# Designing a nanobody against a DUF86 domain-containing protein

An arginine on a helix of the target, a DUF86 domain-containing protein, meets all three binding loops (CDRs) of the starting nanobody. Around it lie charged side chains and a small hydrophobic patch. Every structure and binding outcome described here is predicted by computation rather than measured.

Target sequence: MKKDSIYVGHIVDAADLIRKYIQGISQEQFEGNTLVRDGVVRQIEIIGEATRAISDEFKDKHQDIPWHKIVGMRNRLIHEYIDVDEAEVYRTAKNDIPKLKEDLLRMVR

Starting nanobody: EVQLVESGGGVVQPGGSLRLSCAASGFSLSRYGNYWYRQAAGIERELIASITMLEMTSYVDSVKGRFTISRDNSENTMYLQMNSLRAEDTGLYYCAAGDLYDDDLDESRLYWGQGTLVTVSS

Here is the predicted structure of the unmutated complex.
């Protein structure tokens, strides 16, 4: 439980960095900016790894969160031999990540 | 051609259940947010449930705990399971898909279904 709150904190911090990286940036600007894209992708990987480290007990208590999908998010967005789908990364960063942060904050308050 | 087709509406008694379906063609539901809206007579259409690409869900307070949005990616179909229905749930139910962001709620970017009528009466 204490370790779980540390990992939740890591997810929240990564979500905040993603928001800062893309603040005021359109999808077109994002797709043309390798530095911003790589930064967002890195934070998405951190979210996945921190989610993976959260205990099964914590996840069982909060099954309304799609933990499996969040852990697998990197694989969904990046293929072994195919380029990253930049539009999908942008939509994930703009739509899913803020919702995840909000849900996690409600759970640990 | 992009299309969303709702089904499953009908007449039900208070306390009853209905399951609405929304089949998509011409695009993949899993690449966008998916939404259910409700329009009661004389009222603006309201967003009542949403599901993200990662399947995180949100509900307005009036349906929370009674309605469940879900998506079946293999069938390219979204659903709204409606339980414990009340008279105030009566209205036209629309499915929608597209990009609604926290900081930009422009519904003109959504693809819309035609609506299916739900009537809750004793």
């Amino acid at each position: 439980m204490k370790k779980d709150s540390i990992y939740v904190g890591h997810i929240v911090d990564a979500a905040d960095l993603i928001r800062k990286y893309i603040q005021g940036i359109s999808q077109e600007q994002f797709e043309g900016n390798t530095l911003v894209r790589d930064g967002v992708v890195r934070q998405i990987e951190i979210i996945g790894e921190a989610t993976r480290a959260i205990s099964d007990e914590f996840k069982d208590k909060h099954q309304d969160i799609p933990w499996h999908k969040i852990v697998g998010m990197r694989n969904r967005l990046i293929h072994e031999y195919i380029d990253v789908d930049e539009a999908e990364v942008y939509r994930t960063a703009k739509n899913d990540i803020p919702k995840l942060k909000e849900d996690l904050l409600r759970m640990v308050r | 051609e992009v299309q969303l087709v709702e089904s499953g509406g009908g007449v039900v008694q208070p306390g009853g259940s209905l399951r609405l379906s929304c089949a998509a063609s011409g695009f993949s539901l899993s690449r966008y947010g998916n939404y259910w809206y409700r329009q009661a007579a004389g009222i603006e259409r309201e967003l009542i449930a949403s599901i993200t690409m990662l399947e995180m869900t949100s509900y307005v307070d009036s349906v929370k705990g009674r309605f469940t949005i879900s998506r079946d990616n293999s069938e390219n179909t979204m659903y709204l399971q409606m339980n414990s229905l009340r008279a105030e749930d009566t209205g036209l139910y629309y499915c929608a898909a597209g990009d609604l962001y926290d900081d930009d709620l422009d519904e003109s970017r959504l693809y819309w279904g035609q609506g299916t009528l739900v009537t809750v009466s004793s």

Numbering runs sequentially along each chain, without an antibody scheme. Each step makes a substitution in the baseline, the best binder so far.

## Step 1: M56->L

What does a branched side chain do at this CDR2 position?

Result: Predicted affinity rises, and L56 joins the baseline. Both residues rest against target P66, K99 and L100, so the contacts alone do not explain the gain. The less flexible leucine may fit more readily.

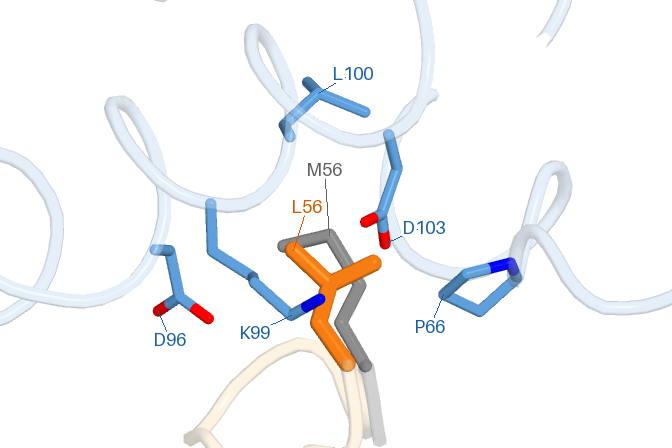
M56->L, with the old side chain gray, the new one orange, and target P66, D96, K99, L100 and D103 blue. Dashes in these pictures mark polar contacts in a single prediction; the text follows the consensus of the predictions, so the two can differ.

## Step 2: Y101->E

How does an acid compare with an aromatic ring in CDR3?

Result: Predicted affinity falls sharply, so Y101 stays. Tyrosine lies against target Y90, R91, K94 and N95 and hydrogen-bonds to Q27. The variant has no reliable bound arrangement, perhaps because glutamate cannot cover that broad surface.

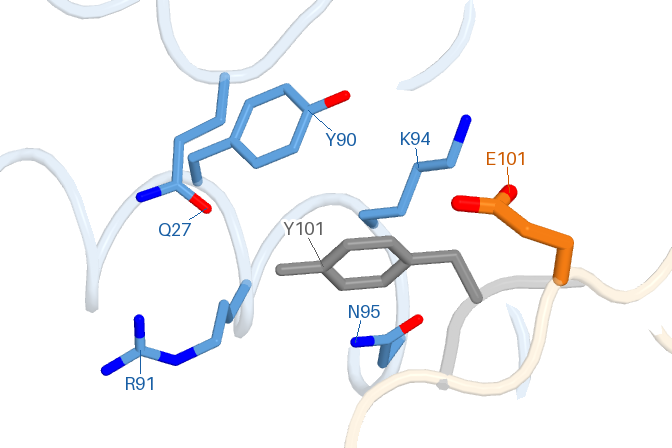
Y101->E beside target Q27, Y90, R91, K94 and N95.

## Step 3: L100->A

What follows from shortening this CDR3 leucine?

Result: The substitution is expected to hurt and is dropped. Leucine only grazes target N95. Alanine gains a backbone hydrogen bond there, but binder D103 loses its salt bridge to target K94, suggesting a shift in the loop.

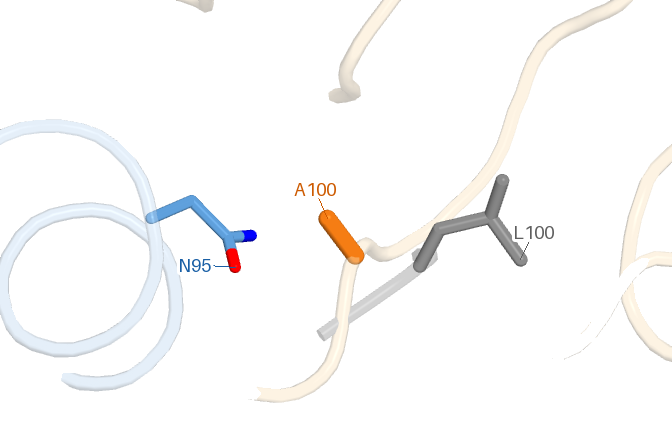
L100->A near target N95.

## Step 4: M53->W

How does a bulky ring fare here in CDR2?

Result: Predicted affinity falls, and M53 remains. Methionine contacts target R91 and T92. Tryptophan sits against R76, L77 and T92 and hydrogen-bonds to T92 and D96, which apparently does not make up for leaving R91.

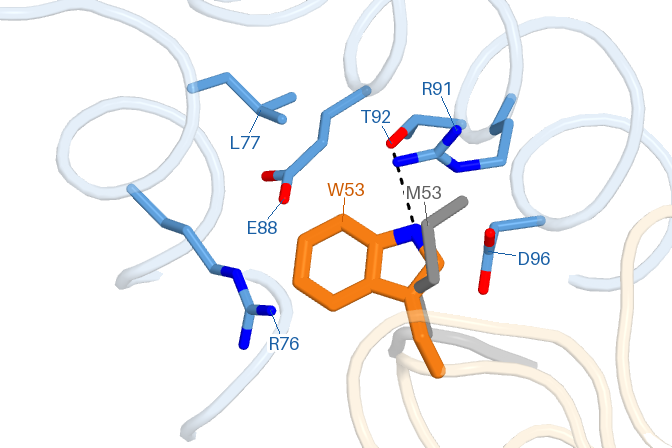
M53->W among target R76, L77, R91, T92 and D96.

## Step 5: T57->N

What comes of exchanging polar residues in CDR2?

Result: Predicted affinity is about level, and the baseline keeps T57. Its backbone hydrogen bond to target K99 gives way to a faint contact with asparagine, so that bond seems to contribute little.

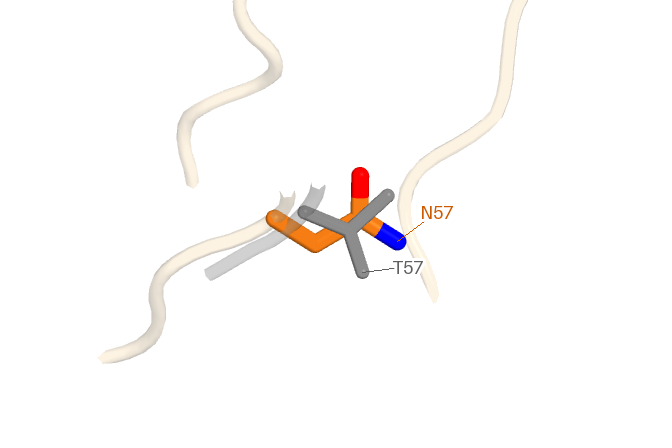
T57->N, with no target residue near enough to be drawn.

## Step 6: M53->T

What if position 53 becomes small and polar?

Result: This is expected to hurt, and the baseline stands. Threonine gains hydrogen bonds to target D96 but gives up methionine's packing against R91 and T92, which appears to be worth more.

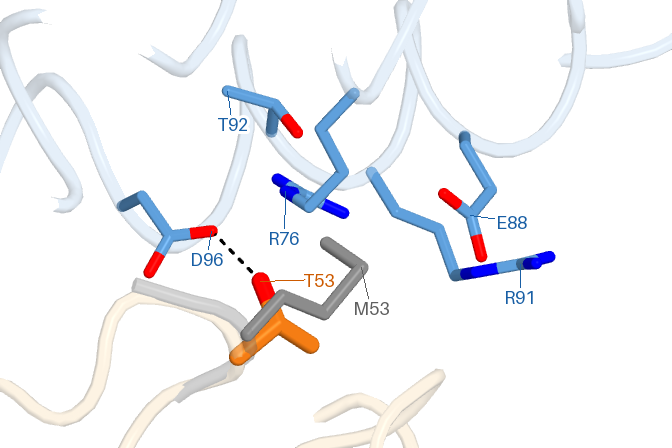
M53->T beside target R91, T92 and D96.

## Step 7: E55->D

Does the length of this CDR2 acid matter?

Result: Predicted affinity is essentially unchanged, and E55 stays. Either acid lies against target K69 and forms a salt bridge with it, which probably explains the tie.

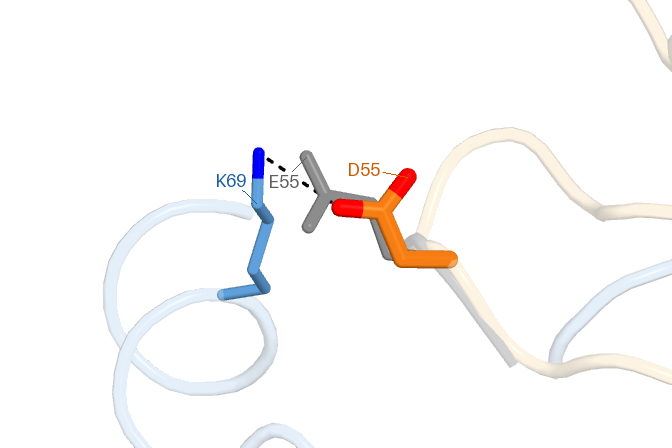
E55->D next to target K69.

## Step 8: L54->R

What happens when this CDR2 leucine becomes positively charged?

Result: Predicted affinity falls steeply, and L54 is retained. Leucine nestles against target K69, M73 and D96, with a backbone hydrogen bond to D96. The arginine variant cannot be placed reliably, possibly because burying a charge beside M73 is costly.

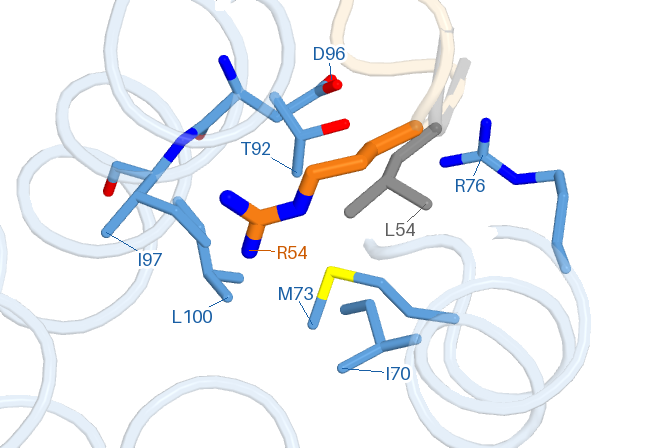
L54->R laid onto the baseline pose, among target I70, M73, R76 and D96.

## Step 9: L100->T

How does threonine compare with leucine in CDR3?

Result: Predicted affinity falls, so leucine stays. Threonine brushes target K94 and N95, much as leucine brushes N95. However, binder Y101 loses its packing against N95, and binder D103 again loses its bridge to K94. Leucine may hold these neighbours in position.

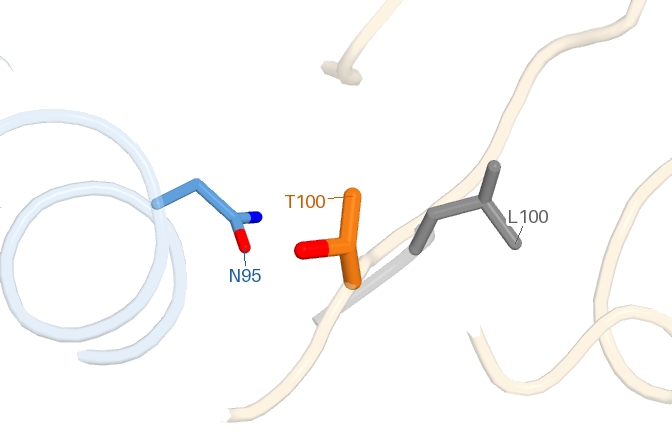
L100->T near target N95.

## Step 10: D99->Y

What does an aromatic ring do in place of this CDR3 acid?

Result: It is expected to hurt greatly and is discarded. Aspartate sits against target R91 and forms a salt bridge. The variant has no dependable pose, which could reflect lost charge, added bulk or both.

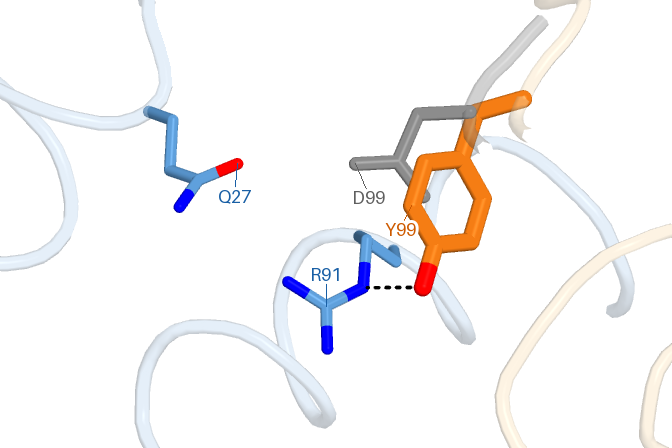
D99->Y with target Q27 and R91.

## Step 11: L56->R

How does arginine fare at position 56?

Result: Predicted affinity falls far below the baseline, which keeps L56. Leucine covers target P66, K99 and L100, whereas the variant finds no convincing placement. A positive charge probably suits neither the nonpolar patch nor its lysine.

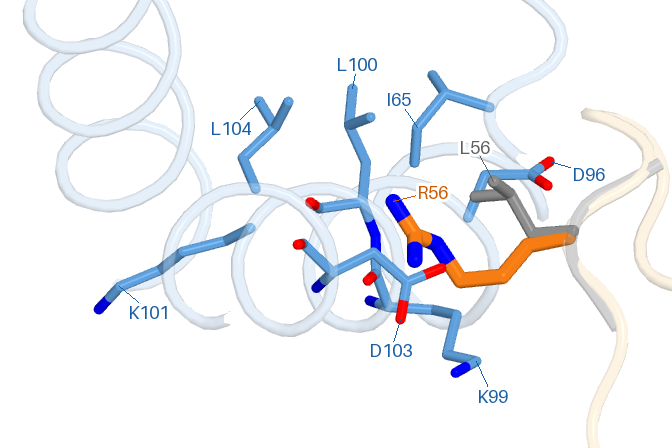
L56->R laid onto the baseline pose, near target I65, D96, K99 and L100.

## Step 12: D99->M

What about a flexible, neutral side chain at position 99?

Result: Predicted affinity falls, and D99 remains. Methionine cannot replace the salt bridge to target R91, and the modelled complex is uncertain. This points toward charge as the missing feature.

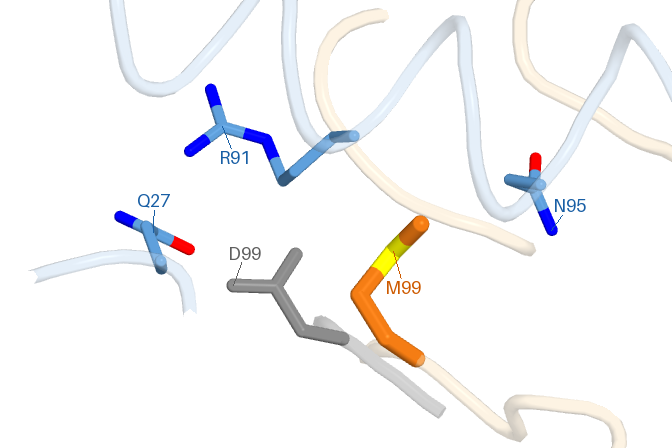
D99->M with target Q27, R91 and N95.

## Step 13: L54->K

How does lysine, slimmer than arginine, behave at position 54?

Result: It too is expected to hurt badly and is set aside. No trustworthy pose replaces leucine's fit against target K69, M73 and D96. Together, the two variants suggest that this spot resists long, positive side chains despite the nearby acid.

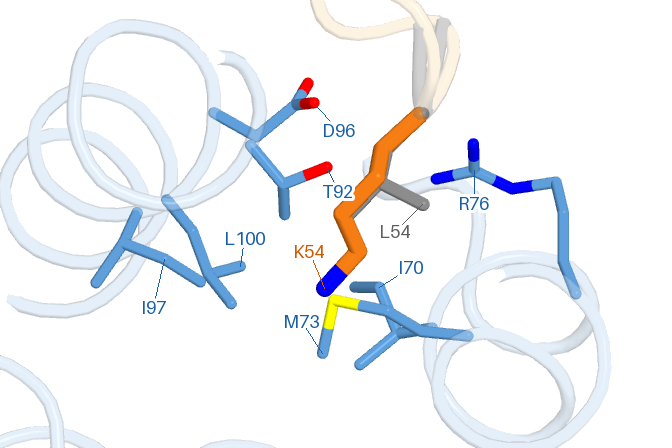
L54->K laid onto the baseline pose, among target I70, M73, R76 and D96.

## Step 14: M53->L

What does a hydrophobic residue of similar size do at position 53?

Result: Predicted affinity rises, and L53 is carried forward. Leucine keeps contact with target R91 and trades T92 for E88. Binder T52 gains packing against target N95 and D96, while binder L54 loses target K69. Staying against R91 may be what separates leucine from tryptophan and threonine, and the closer fit of T52 may explain its edge over methionine.

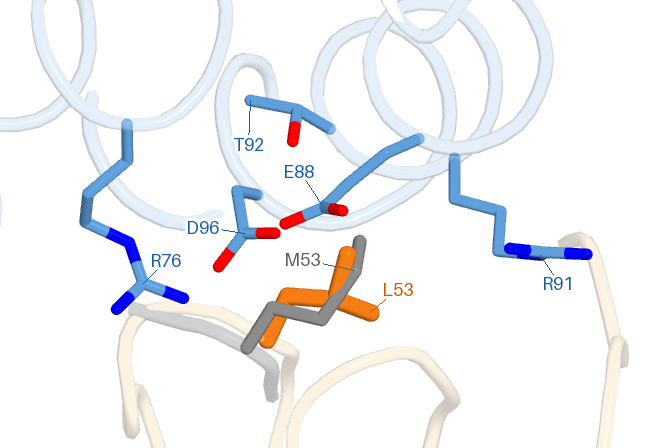
M53->L among target E88, R91, T92 and D96.

## Step 15: R31->Y

What is the effect of replacing this CDR1 arginine with tyrosine?

Result: Predicted affinity falls heavily, so R31 stays. Tyrosine keeps the backbone hydrogen bond to target R91 and touches E88, but the salt bridges to D85 and E88 vanish. These seem to outweigh any repulsion between binder R31 and target R91.

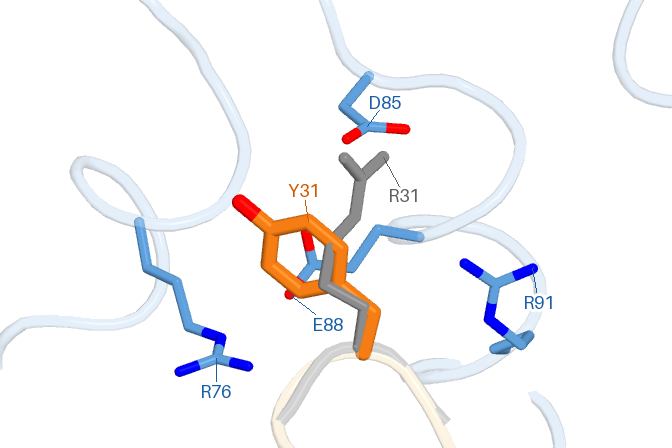
R31->Y beside target R76, D85, E88 and R91.

## Step 16: D99->T

How does a small, uncharged polar residue perform at position 99?

Result: It is expected to hurt severely, and D99 is kept. Without aspartate's salt bridge to target R91, no credible pose emerges. Threonine is compact, so lost charge explains the three variants better than bulk does.

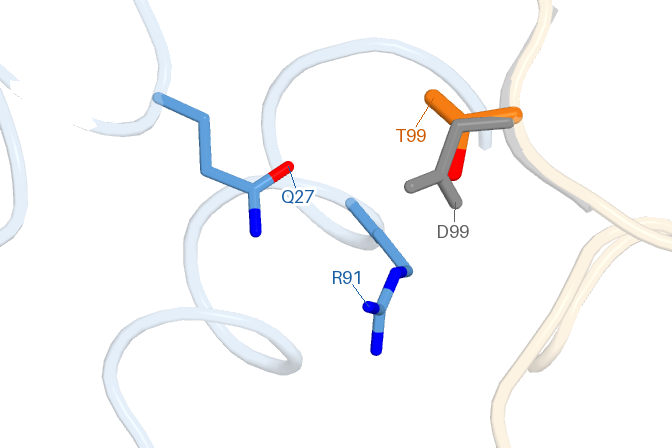
D99->T laid onto the baseline pose, with target Q27 and R91.

## Step 17: S58->R

What happens when this CDR2 serine becomes long and positive?

Result: Predicted affinity rises sharply, and R58 enters the baseline. Serine scarcely reaches target K99. Arginine lies along it, hydrogen-bonds to its backbone and forms salt bridges with target E102 and D103. Binder D102 also gains a bridge to target K99.

These gains apparently outweigh the loss of binder T57's backbone hydrogen bond and the like charges now close together: binder R58 with target R106, and binder D102 with target E102.

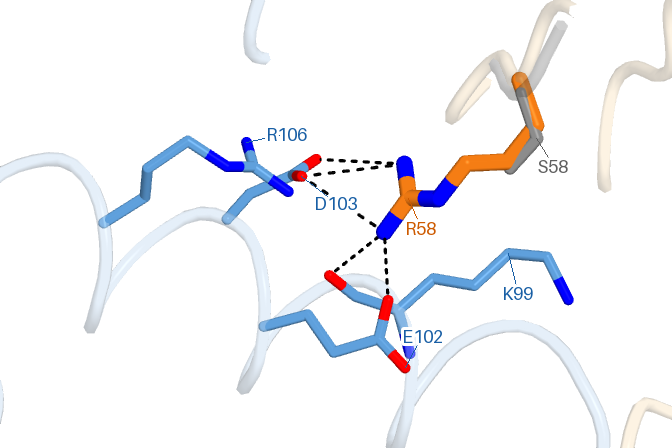
S58->R with target K99, E102, D103 and R106.

## Step 18: Y101->E

How does glutamate at position 101 fare in the updated baseline?

Result: Predicted affinity again falls sharply, and Y101 stays. Tyrosine spreads over target Y90, R91, K94 and N95, while glutamate only skims Y90, K94 and N95. Binder L53 also loses target R91, and binder D103 its bridge to target K94. Although binder D102 is no longer close to target E102, that relief seems small beside the loss of the ring.

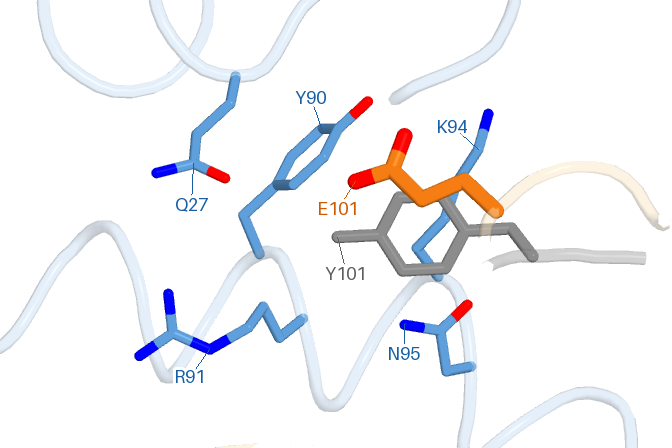
Y101->E beside target Q27, Y90, R91, K94 and N95.

## The design with M53->L, M56->L and S58->R

The best design comes from step 17 and carries these three substitutions. Its predicted affinity is far above that of the start, and its interface is modelled with confidence.

Final nanobody: EVQLVESGGGVVQPGGSLRLSCAASGFSLSRYGNYWYRQAAGIERELIASITLLELTRYVDSVKGRFTISRDNSENTMYLQMNSLRAEDTGLYYCAAGDLYDDDLDESRLYWGQGTLVTVSS

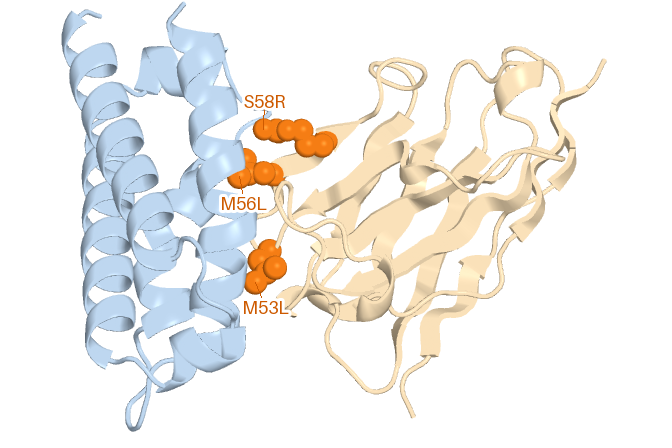
The whole complex, with the target pale blue, the binder pale orange and the substituted side chains L53, L56 and R58 as orange spheres.

## What this target wants from a binder

The predictions favor a binder that surrounds target R91, with an acid at position 99 to pair with it, a tyrosine ring at 101 and a medium-sized hydrophobic residue at 53, where leucine leads those tried. They also favor leucines at binder 54 and 56 against the patch formed by target P66, M73 and L100. Leucine at binder 100 appears to support CDR3 despite making little contact itself.

Charges are favored where they reach partners: binder R31 with target D85 and E88, binder R58 with target E102 and D103, and either acid at binder 55 with target K69.

The models argue against positive side chains at binder 54 or 56, neutral ones at 99, tyrosine at 31, glutamate at 101 and smaller residues at 100. At 53, they disfavor a bulky ring or a small polar residue, even when it adds hydrogen bonds.